Scientist: The target is a DNA-binding MarR family transcriptional regulator from Micrococcaceae: MNELRHPAPPADRNDDIGVLEDQLSLLWRQSRSNAHQIARRVHPDIEPGAYGLLATLQRCGQLRLTELATEIGVGKPSLSRQISMLEKLGVVSKTADPSDGRAQALSLTPSGLDKLTAAQGARREIFHGILEEWDDSELADLGRLLTKLNESYRGHRDQQA

The starting design is a 63-residue minibinder: MSEEEFAKLIADIFIREFKEEVKKSKDGGEEKKDLIRMENNSFLYQMFDDEFASKTIKIVKSQ

Predicted complex (target, then binder):
Amino acid sequence: MNELRHPAPPADRNDDIGVLEDQLSLLWRQSRSNAHQIARRVHPDIEPGAYGLLATLQRCGQLRLTELATEIGVGKPSLSRQISMLEKLGVVSKTADPSDGRAQALSLTPSGLDKLTAAQGARREIFHGILEEWDDSELADLGRLLTKLNESYRGHRDQQA
Amino acid sequence: MSEEEFAKLIADIFIREFKEEVKKSKDGGEEKKDLIRMENNSFLYQMFDDEFASKTIKIVKSQ
């Protein structure tokens, strides 16, 4: 009988993996809730998906509607509806494209840029506040374990490719 | 791990989450899919710096 020579398997390995899966799902859902709250700091009537449109315009500057649709990978009708709402909210402006009078060039208004910048600052403060009570060692451990998880995930994907 | 390799890993997660959200909605219409894409893009821009988020979105689109 060689039981003493084998390390005992972790008693609750499948339960521990289940807890991890549950906690990752919860973290994802909580993070999406925070994302919606941050988007509303740009304007209270903004839809959750609009924040990324504004961030893209901030990064790229002025874009045609077609260019923005390509940039984010969505259809023009879906994007056009969102842009029209954002124009009504005063955070995006439409102007005629000088090279094609039917095309619209989109950019952030000064108010839209100010409100987006403030929302970005608030997002940063919220994230830091969530972690403020953590020990430095806990932050380092989480970072190390997340790095290890990411490396394990990449290795699994490589094997399936 | 390079930043490009990490962006690809994040993009793969987002593609999987996109498929799950579409399945949960039970609405296969392109308008619903586009709403989900825009929400996911917004989440990327809130979780990561703008340049990384943009790179990740490009990878998701190329799939």

Where do they meet?

Colleague: The binder's second helix lies across a mostly helical site, running from target W28 and R32, past G49 and G52, to the loop at G73 to G75. Its first helix covers target W28, and its third reaches target R59 and that loop. All the structures are predicted, and every verdict on binding is computed from their interfaces rather than measured.

Scientist: We compare each step with the best design so far, the parent. What do M1→A and Y45→F do?

Colleague: The modelled interaction gets weaker, with no reliable pose. Binder M1, at the chain's tip, has no steady contact, while Y45 in the second helix rests on target A55 and hydrogen-bonds to R59. Phenylalanine lacks the hydroxyl, a plausible cause, though the changes come together.

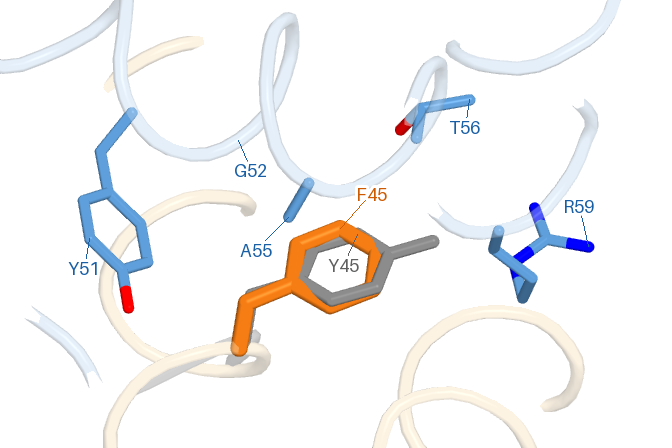
Y45→F on the parent's pose near target A55 and R59, with the old side chain gray, the new one orange and target residues blue. Only one of the repeated predictions is pictured each time, with dashes for its possible hydrogen bonds; only those that persist from model to model count as bonds in the text.

Scientist: What about F18→V, in the first helix?

Colleague: Binding is less likely, by the model, and the placement is uncertain. Binder F18 has no steady target contact, so the interface doesn't explain it. Its ring may support the binder's own fold.

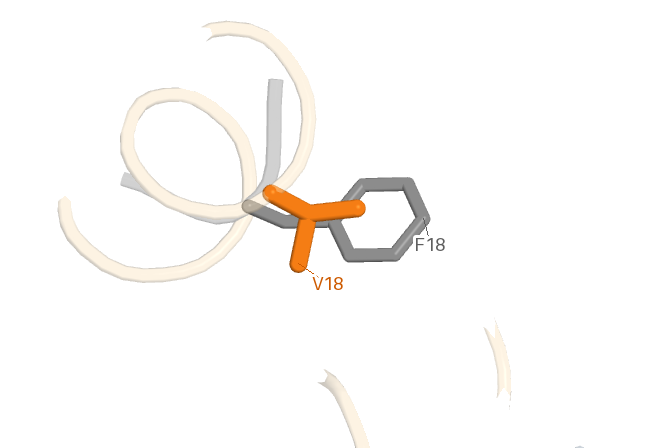
F18→V on the parent's pose, with no target residue close enough to draw.

Scientist: And D50→A, in the third helix?

Colleague: The modelled interaction gets stronger, making this the parent. Aspartate only grazes target Q58 and R59, and alanine still grazes R59. The contacts say little, but alanine generally suits a helix better.

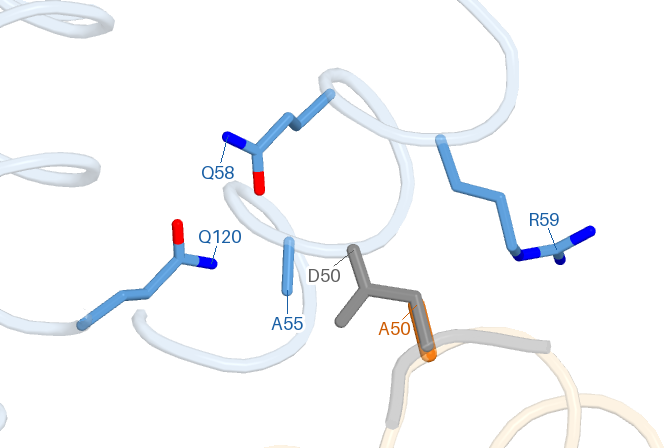
D50→A near target Q58 and R59.

Scientist: What follows from E17→Q, E39→D and S54→A, one in each helix?

Colleague: The design is far less likely to bind, by the model, and has no dependable pose. In this parent, binder E17 has no steady contact and E39 merely brushes target P48 and G49. Binder S54 hydrogen-bonds to target R59, which alanine's side chain cannot do, but no change is isolated.

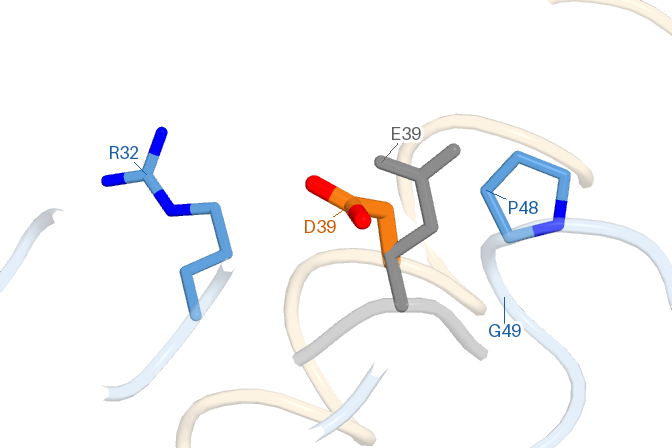
E39→D near target R32, P48 and G49.

Scientist: How about R37→T and N41→V in the second helix, with I57→V in the third?

Colleague: The modelled interaction gets much weaker, and no trustworthy pose emerges. In the parent, binder R37 lies against target V74, N41 hydrogen-bonds to the backbone of target I72, and binder I57 skims target E71 and I72. All these changes sit beside the same stretch of target, so the blame is unresolved.

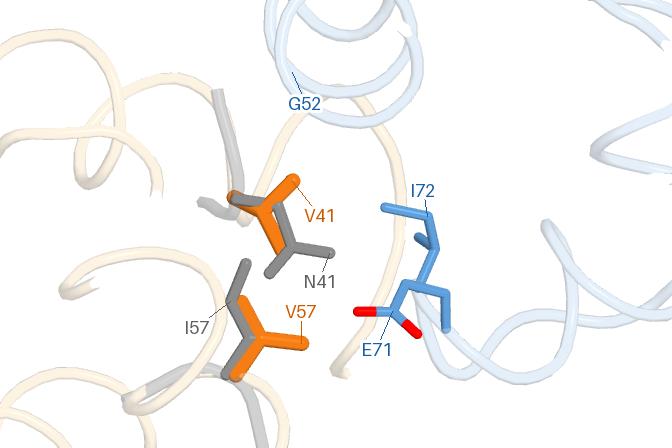
N41→V and I57→V on the parent's pose, near target G52, E71 and I72.

Scientist: Then L9→I in the first helix and K61→L in the third?

Colleague: The pair makes binding more likely, by the model, and both carry forward. Binder position 9 trades contact with target R154 for a light touch on N150. At 61, lysine's hydrogen bonds to the backbone of target T70 and E71 give way to leucine nestling against I72 and G73. Binder R37 also gains a hydrogen bond to target G73's backbone. Nonpolar packing may suit this edge, though the credit is shared.

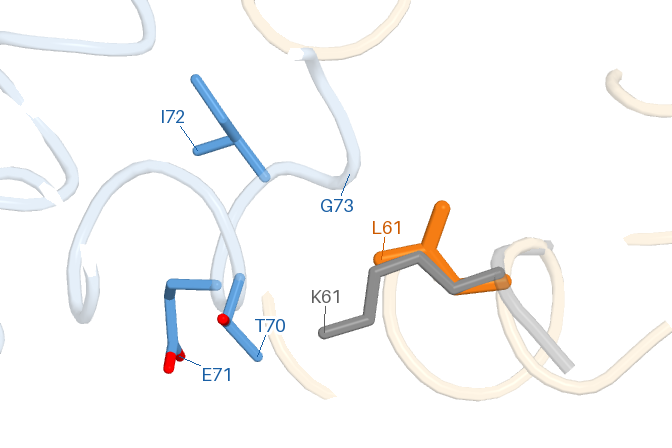
K61→L beside target T70, E71, I72 and G73.

Scientist: What happens with K8→E, I57→V and L61→N?

Colleague: The modelled interaction becomes much weaker. Binder position 8 stays clear of the target and 57 stays marginal, but the polar asparagine at 61 loses target I72 and scarcely reaches G73. The pose shifts, and binder D34 and R37 lose hydrogen bonds to the target loop's backbone. A new salt bridge from binder E17 to target R29 apparently cannot compensate.

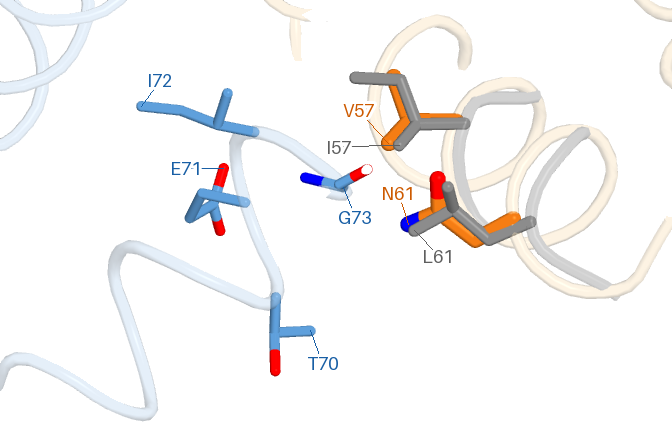
L61→N and I57→V near target E71, I72 and G73, with the parent overlaid on the variant's pose.

Scientist: And R16→A in the first helix, with E39→D and N41→V?

Colleague: This design is far more likely to bind, by the model, and becomes the parent. Binder position 16 has no steady contact either way. Where glutamate at 39 leans on target P48, the shorter aspartate forms a salt bridge with R32 and a hydrogen bond to H36. Valine at 41 gives up the backbone hydrogen bond and fits against target G52 and I72, where glycine's lack of a side chain leaves room. Binder R37 loses target G73, while binder M1 gains target R154.

No single change can claim the gain. Both E39→D and N41→V appear in earlier losing combinations, so a losing group doesn't condemn each member.

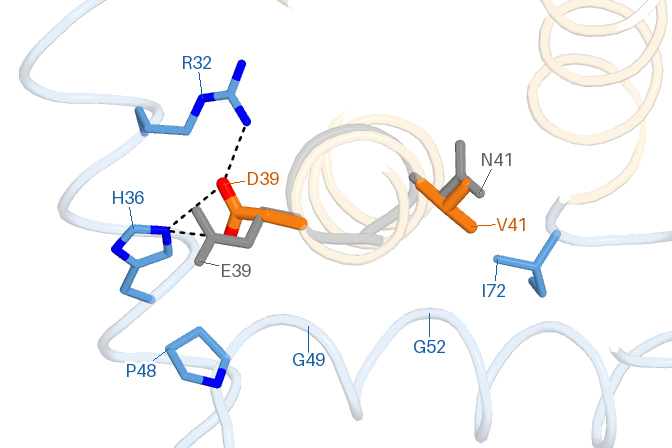
E39→D and N41→V among target R32, H36, G52 and I72.

Scientist: What of L35→Y in the second helix, with E51→D and S62→A in the third?

Colleague: Predicted binding is much weaker. Tyrosine makes fuller contact with target Q82 than leucine does, aspartate adds a salt bridge to target R59, and binder 62 stays out of contact. But binder M38 loses target G49, and binder S42 loses its hydrogen bond to target P48's backbone. Those central contacts may matter more.

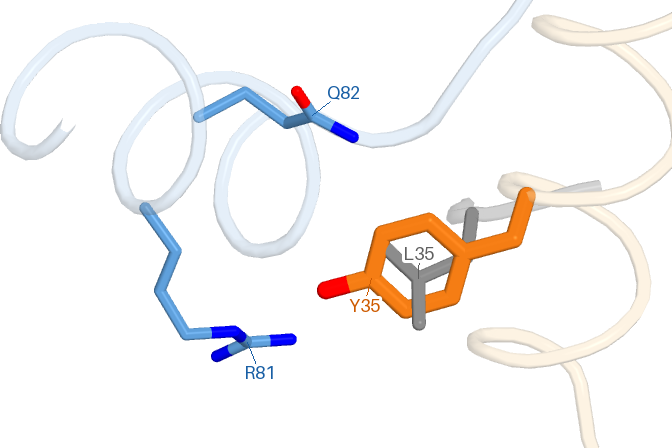
L35→Y near target R81 and Q82.

Scientist: And E51→D alone?

Colleague: The modelled interaction is about the same, so the parent stays. Glutamate has no steady contact, whereas aspartate pairs with target R59, and binder E17 gains bonds to target W28 and R32. Exposed salt bridges often add little, since water already satisfies the charges.

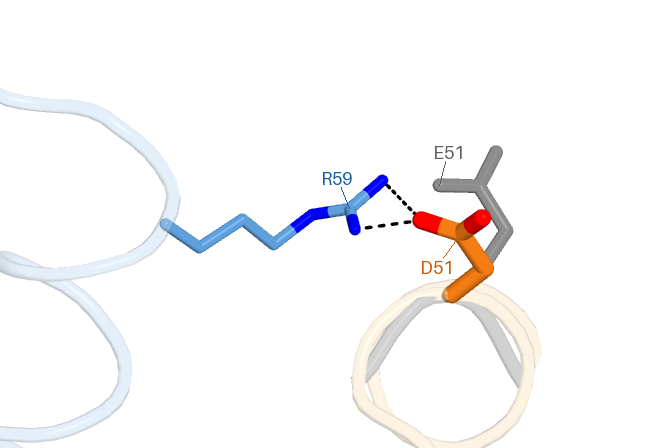
E51→D near target R59, with the parent overlaid on the variant's pose.

Scientist: What does D34→Y do, in the second helix?

Colleague: It makes binding far less likely, by the model, and leaves the pose unresolved. Aspartate tucks against target V74 and hydrogen-bonds to S78 and the backbone of G75. A small carboxylate suits that junction of loop and helix, and a bulky ring probably cannot reproduce the fit.

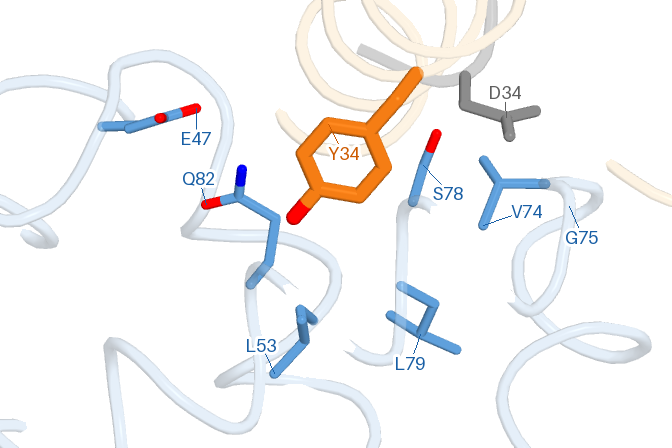
D34→Y near target V74, G75 and S78.

Scientist: How does L35→Y fare by itself?

Colleague: The modelled interaction gets much weaker, with no settled pose. Leucine hardly meets target Q82, so lost contacts don't explain it. The ring may disturb how the helix sits, and this change could account for the earlier loss alongside E51→D and S62→A.

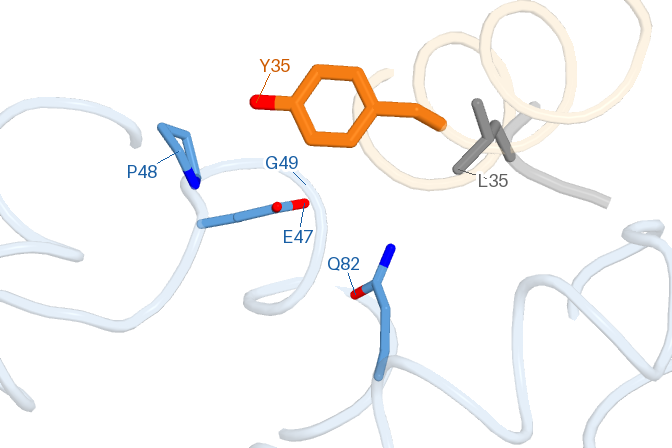
L35→Y near target P48, G49 and Q82.

Scientist: And Q46→N, further along that helix?

Colleague: Binding becomes far less likely, by the model. Glutamine hydrogen-bonds to the backbone of target A35 and fits against A35, I38 and Y51. Asparagine still touches A35, and the binder backbone keeps its bond to target R123, but the bond to A35 and the contacts with I38 and Y51 go. Binder F43 also loses target A35. The same amide, one carbon shorter, seems unable to reach.

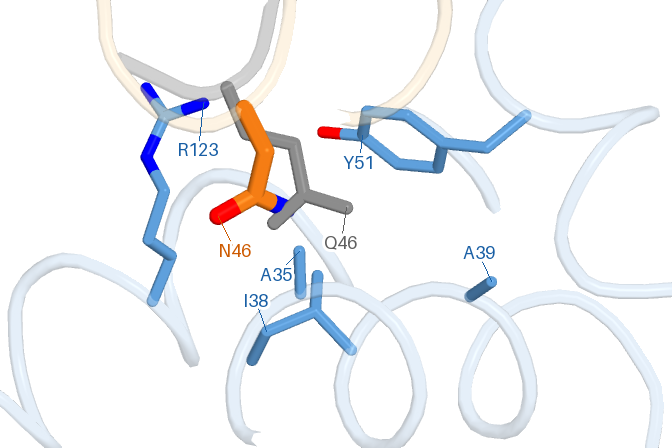
Q46→N among target A35, I38, Y51 and R123.

Scientist: What about R37→P, D39→E and Y45→R together?

Colleague: The modelled interaction is far weaker, and the binder cannot be placed reliably. Proline tends to break helices, glutamate reverses the shortening that accompanies binder 39's bonds to target R32 and H36, and arginine replaces the ring on target A55 with a positive charge near R59. Any could contribute.

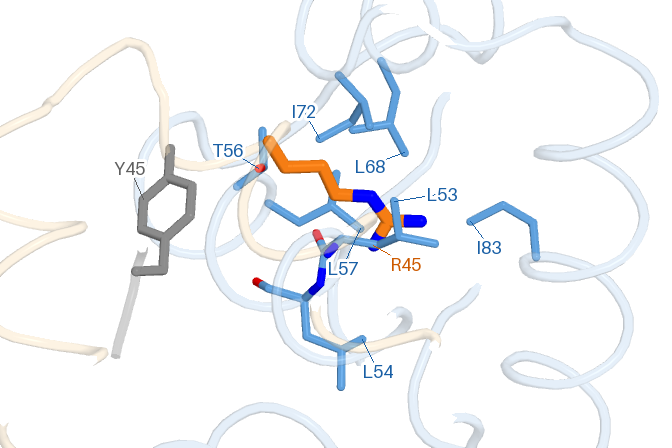
Y45→R on the parent's pose, near target L53, T56 and I72.

Scientist: And F43→W, in the second helix?

Colleague: The variant is much less likely to bind, by the model. Phenylalanine sits among target W28, S31, R32 and A35. Tryptophan adds a hydrogen bond to S31 but loses A35, and binder D39 swaps its bonds to target R32 and H36 for one to G49's backbone. The larger ring seems to unsettle its neighbour.

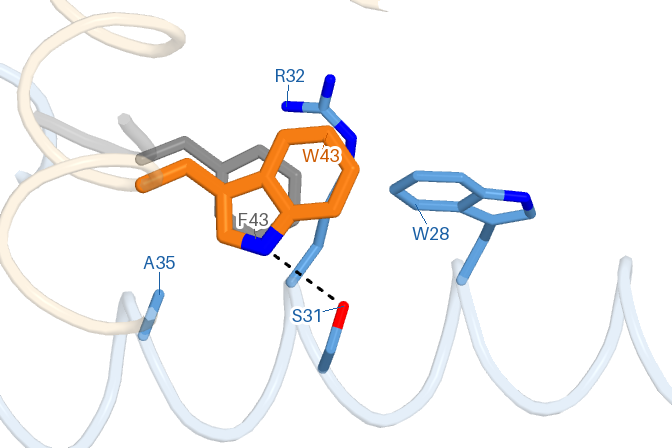
F43→W among target W28, S31, R32 and A35.

Scientist: What comes of I9→Q and E17→K in the first helix, with L35→Y?

Colleague: The modelled interaction gets much weaker. Binder position 9 loses its present contact with target R157, as does binder D12. Lysine at 17 still rests on target W28, the tyrosine finds no steady partner, and binder M38 loses target G49 and L53. Since L35→Y is damaging alone, the other changes are hard to judge.

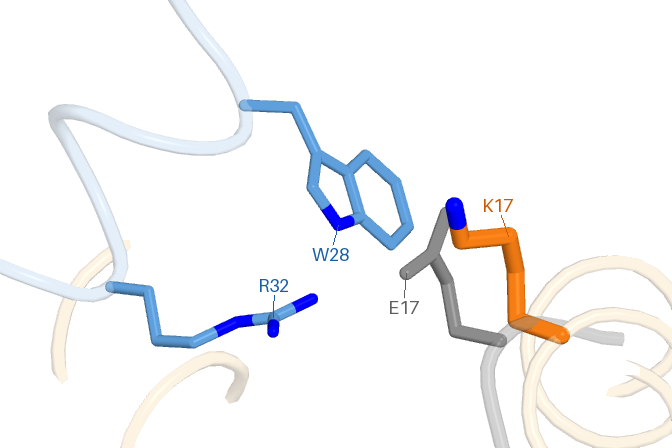
E17→K near target W28 and R32.

Scientist: What about R37→T with E51→D?

Colleague: By the model, binding is far less likely, and the pose is uncertain. E51→D alone is neutral, so suspicion falls on threonine. Short, branched and less suited to a helix, it probably cannot replace arginine's long stem against target V74.

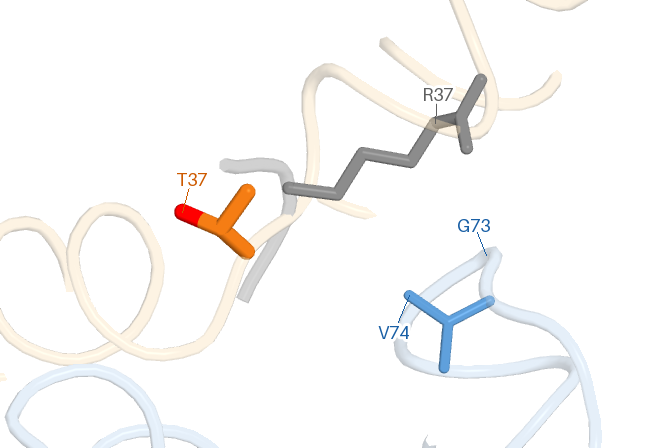
R37→T on the parent's pose, near target G73 and V74.

Scientist: And R37→T with S54→A?

Colleague: A much weaker modelled interaction results, without a credible pose. The changes remove both the arginine on target V74 and the hydroxyl bonding to target R59. Every variant replacing binder R37 fares badly, though none changes it alone, and S54→A is never isolated either.

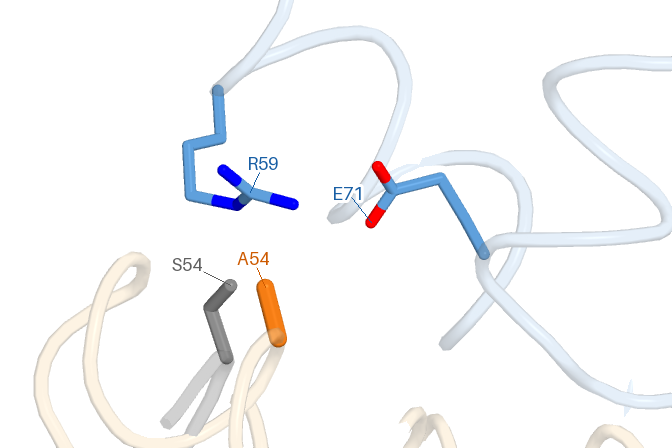
S54→A on the parent's pose, near target R59 and E71.

Scientist: Which design comes out best overall?

Colleague: The one carrying L9→I, R16→A, E39→D, N41→V, D50→A and K61→L. Its modelled interaction is far stronger than the starting design's, with a confidently predicted interface: MSEEEFAKIIADIFIAEFKEEVKKSKDGGEEKKDLIRMDNVSFLYQMFDAEFASKTIKIVLSQ

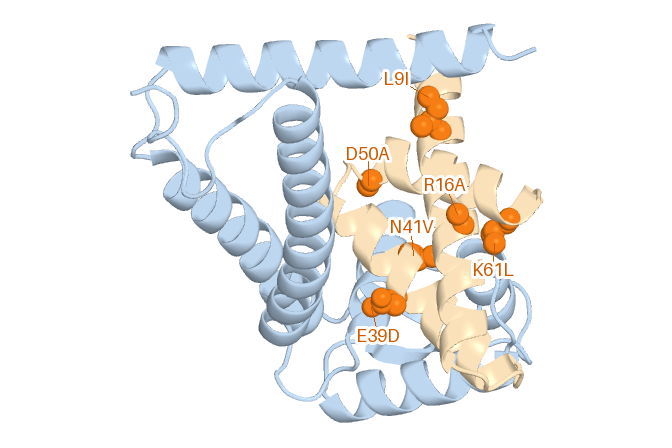
The final complex, with the target pale blue, the binder pale orange and side chains that differ from the start as orange spheres.

Scientist: So what does this target want from a binder?

Colleague: The predictions favor a closely fitted second helix. Single changes give the clearest evidence: a small hydrogen-bonding aspartate at binder 34 for target G75 and S78, phenylalanine at 43 beside target W28, and glutamine's reach at 46 toward target A35. Binder M38 and S42 hold the centre around target G49, though neither is varied.

Combined changes suggest keeping a long arginine at binder 37 on target V74, aspartate at 39 facing target R32 and H36, and nonpolar side chains at binder 41 and 61 against target I72. They also favor hydroxyls at binder 45 and 54 for target R59. In the first helix, binder I13, F14 and E17 cover target W28, while binder E5 and D12 pair with target R154 and R157.

Away from the main contacts, the model prefers binder A50 and F18. It disfavors tyrosine at 34 or 35, tryptophan at 43, asparagine at 46 and probably threonine or proline at 37, and it does not reward new contacts that come at the expense of the central fit.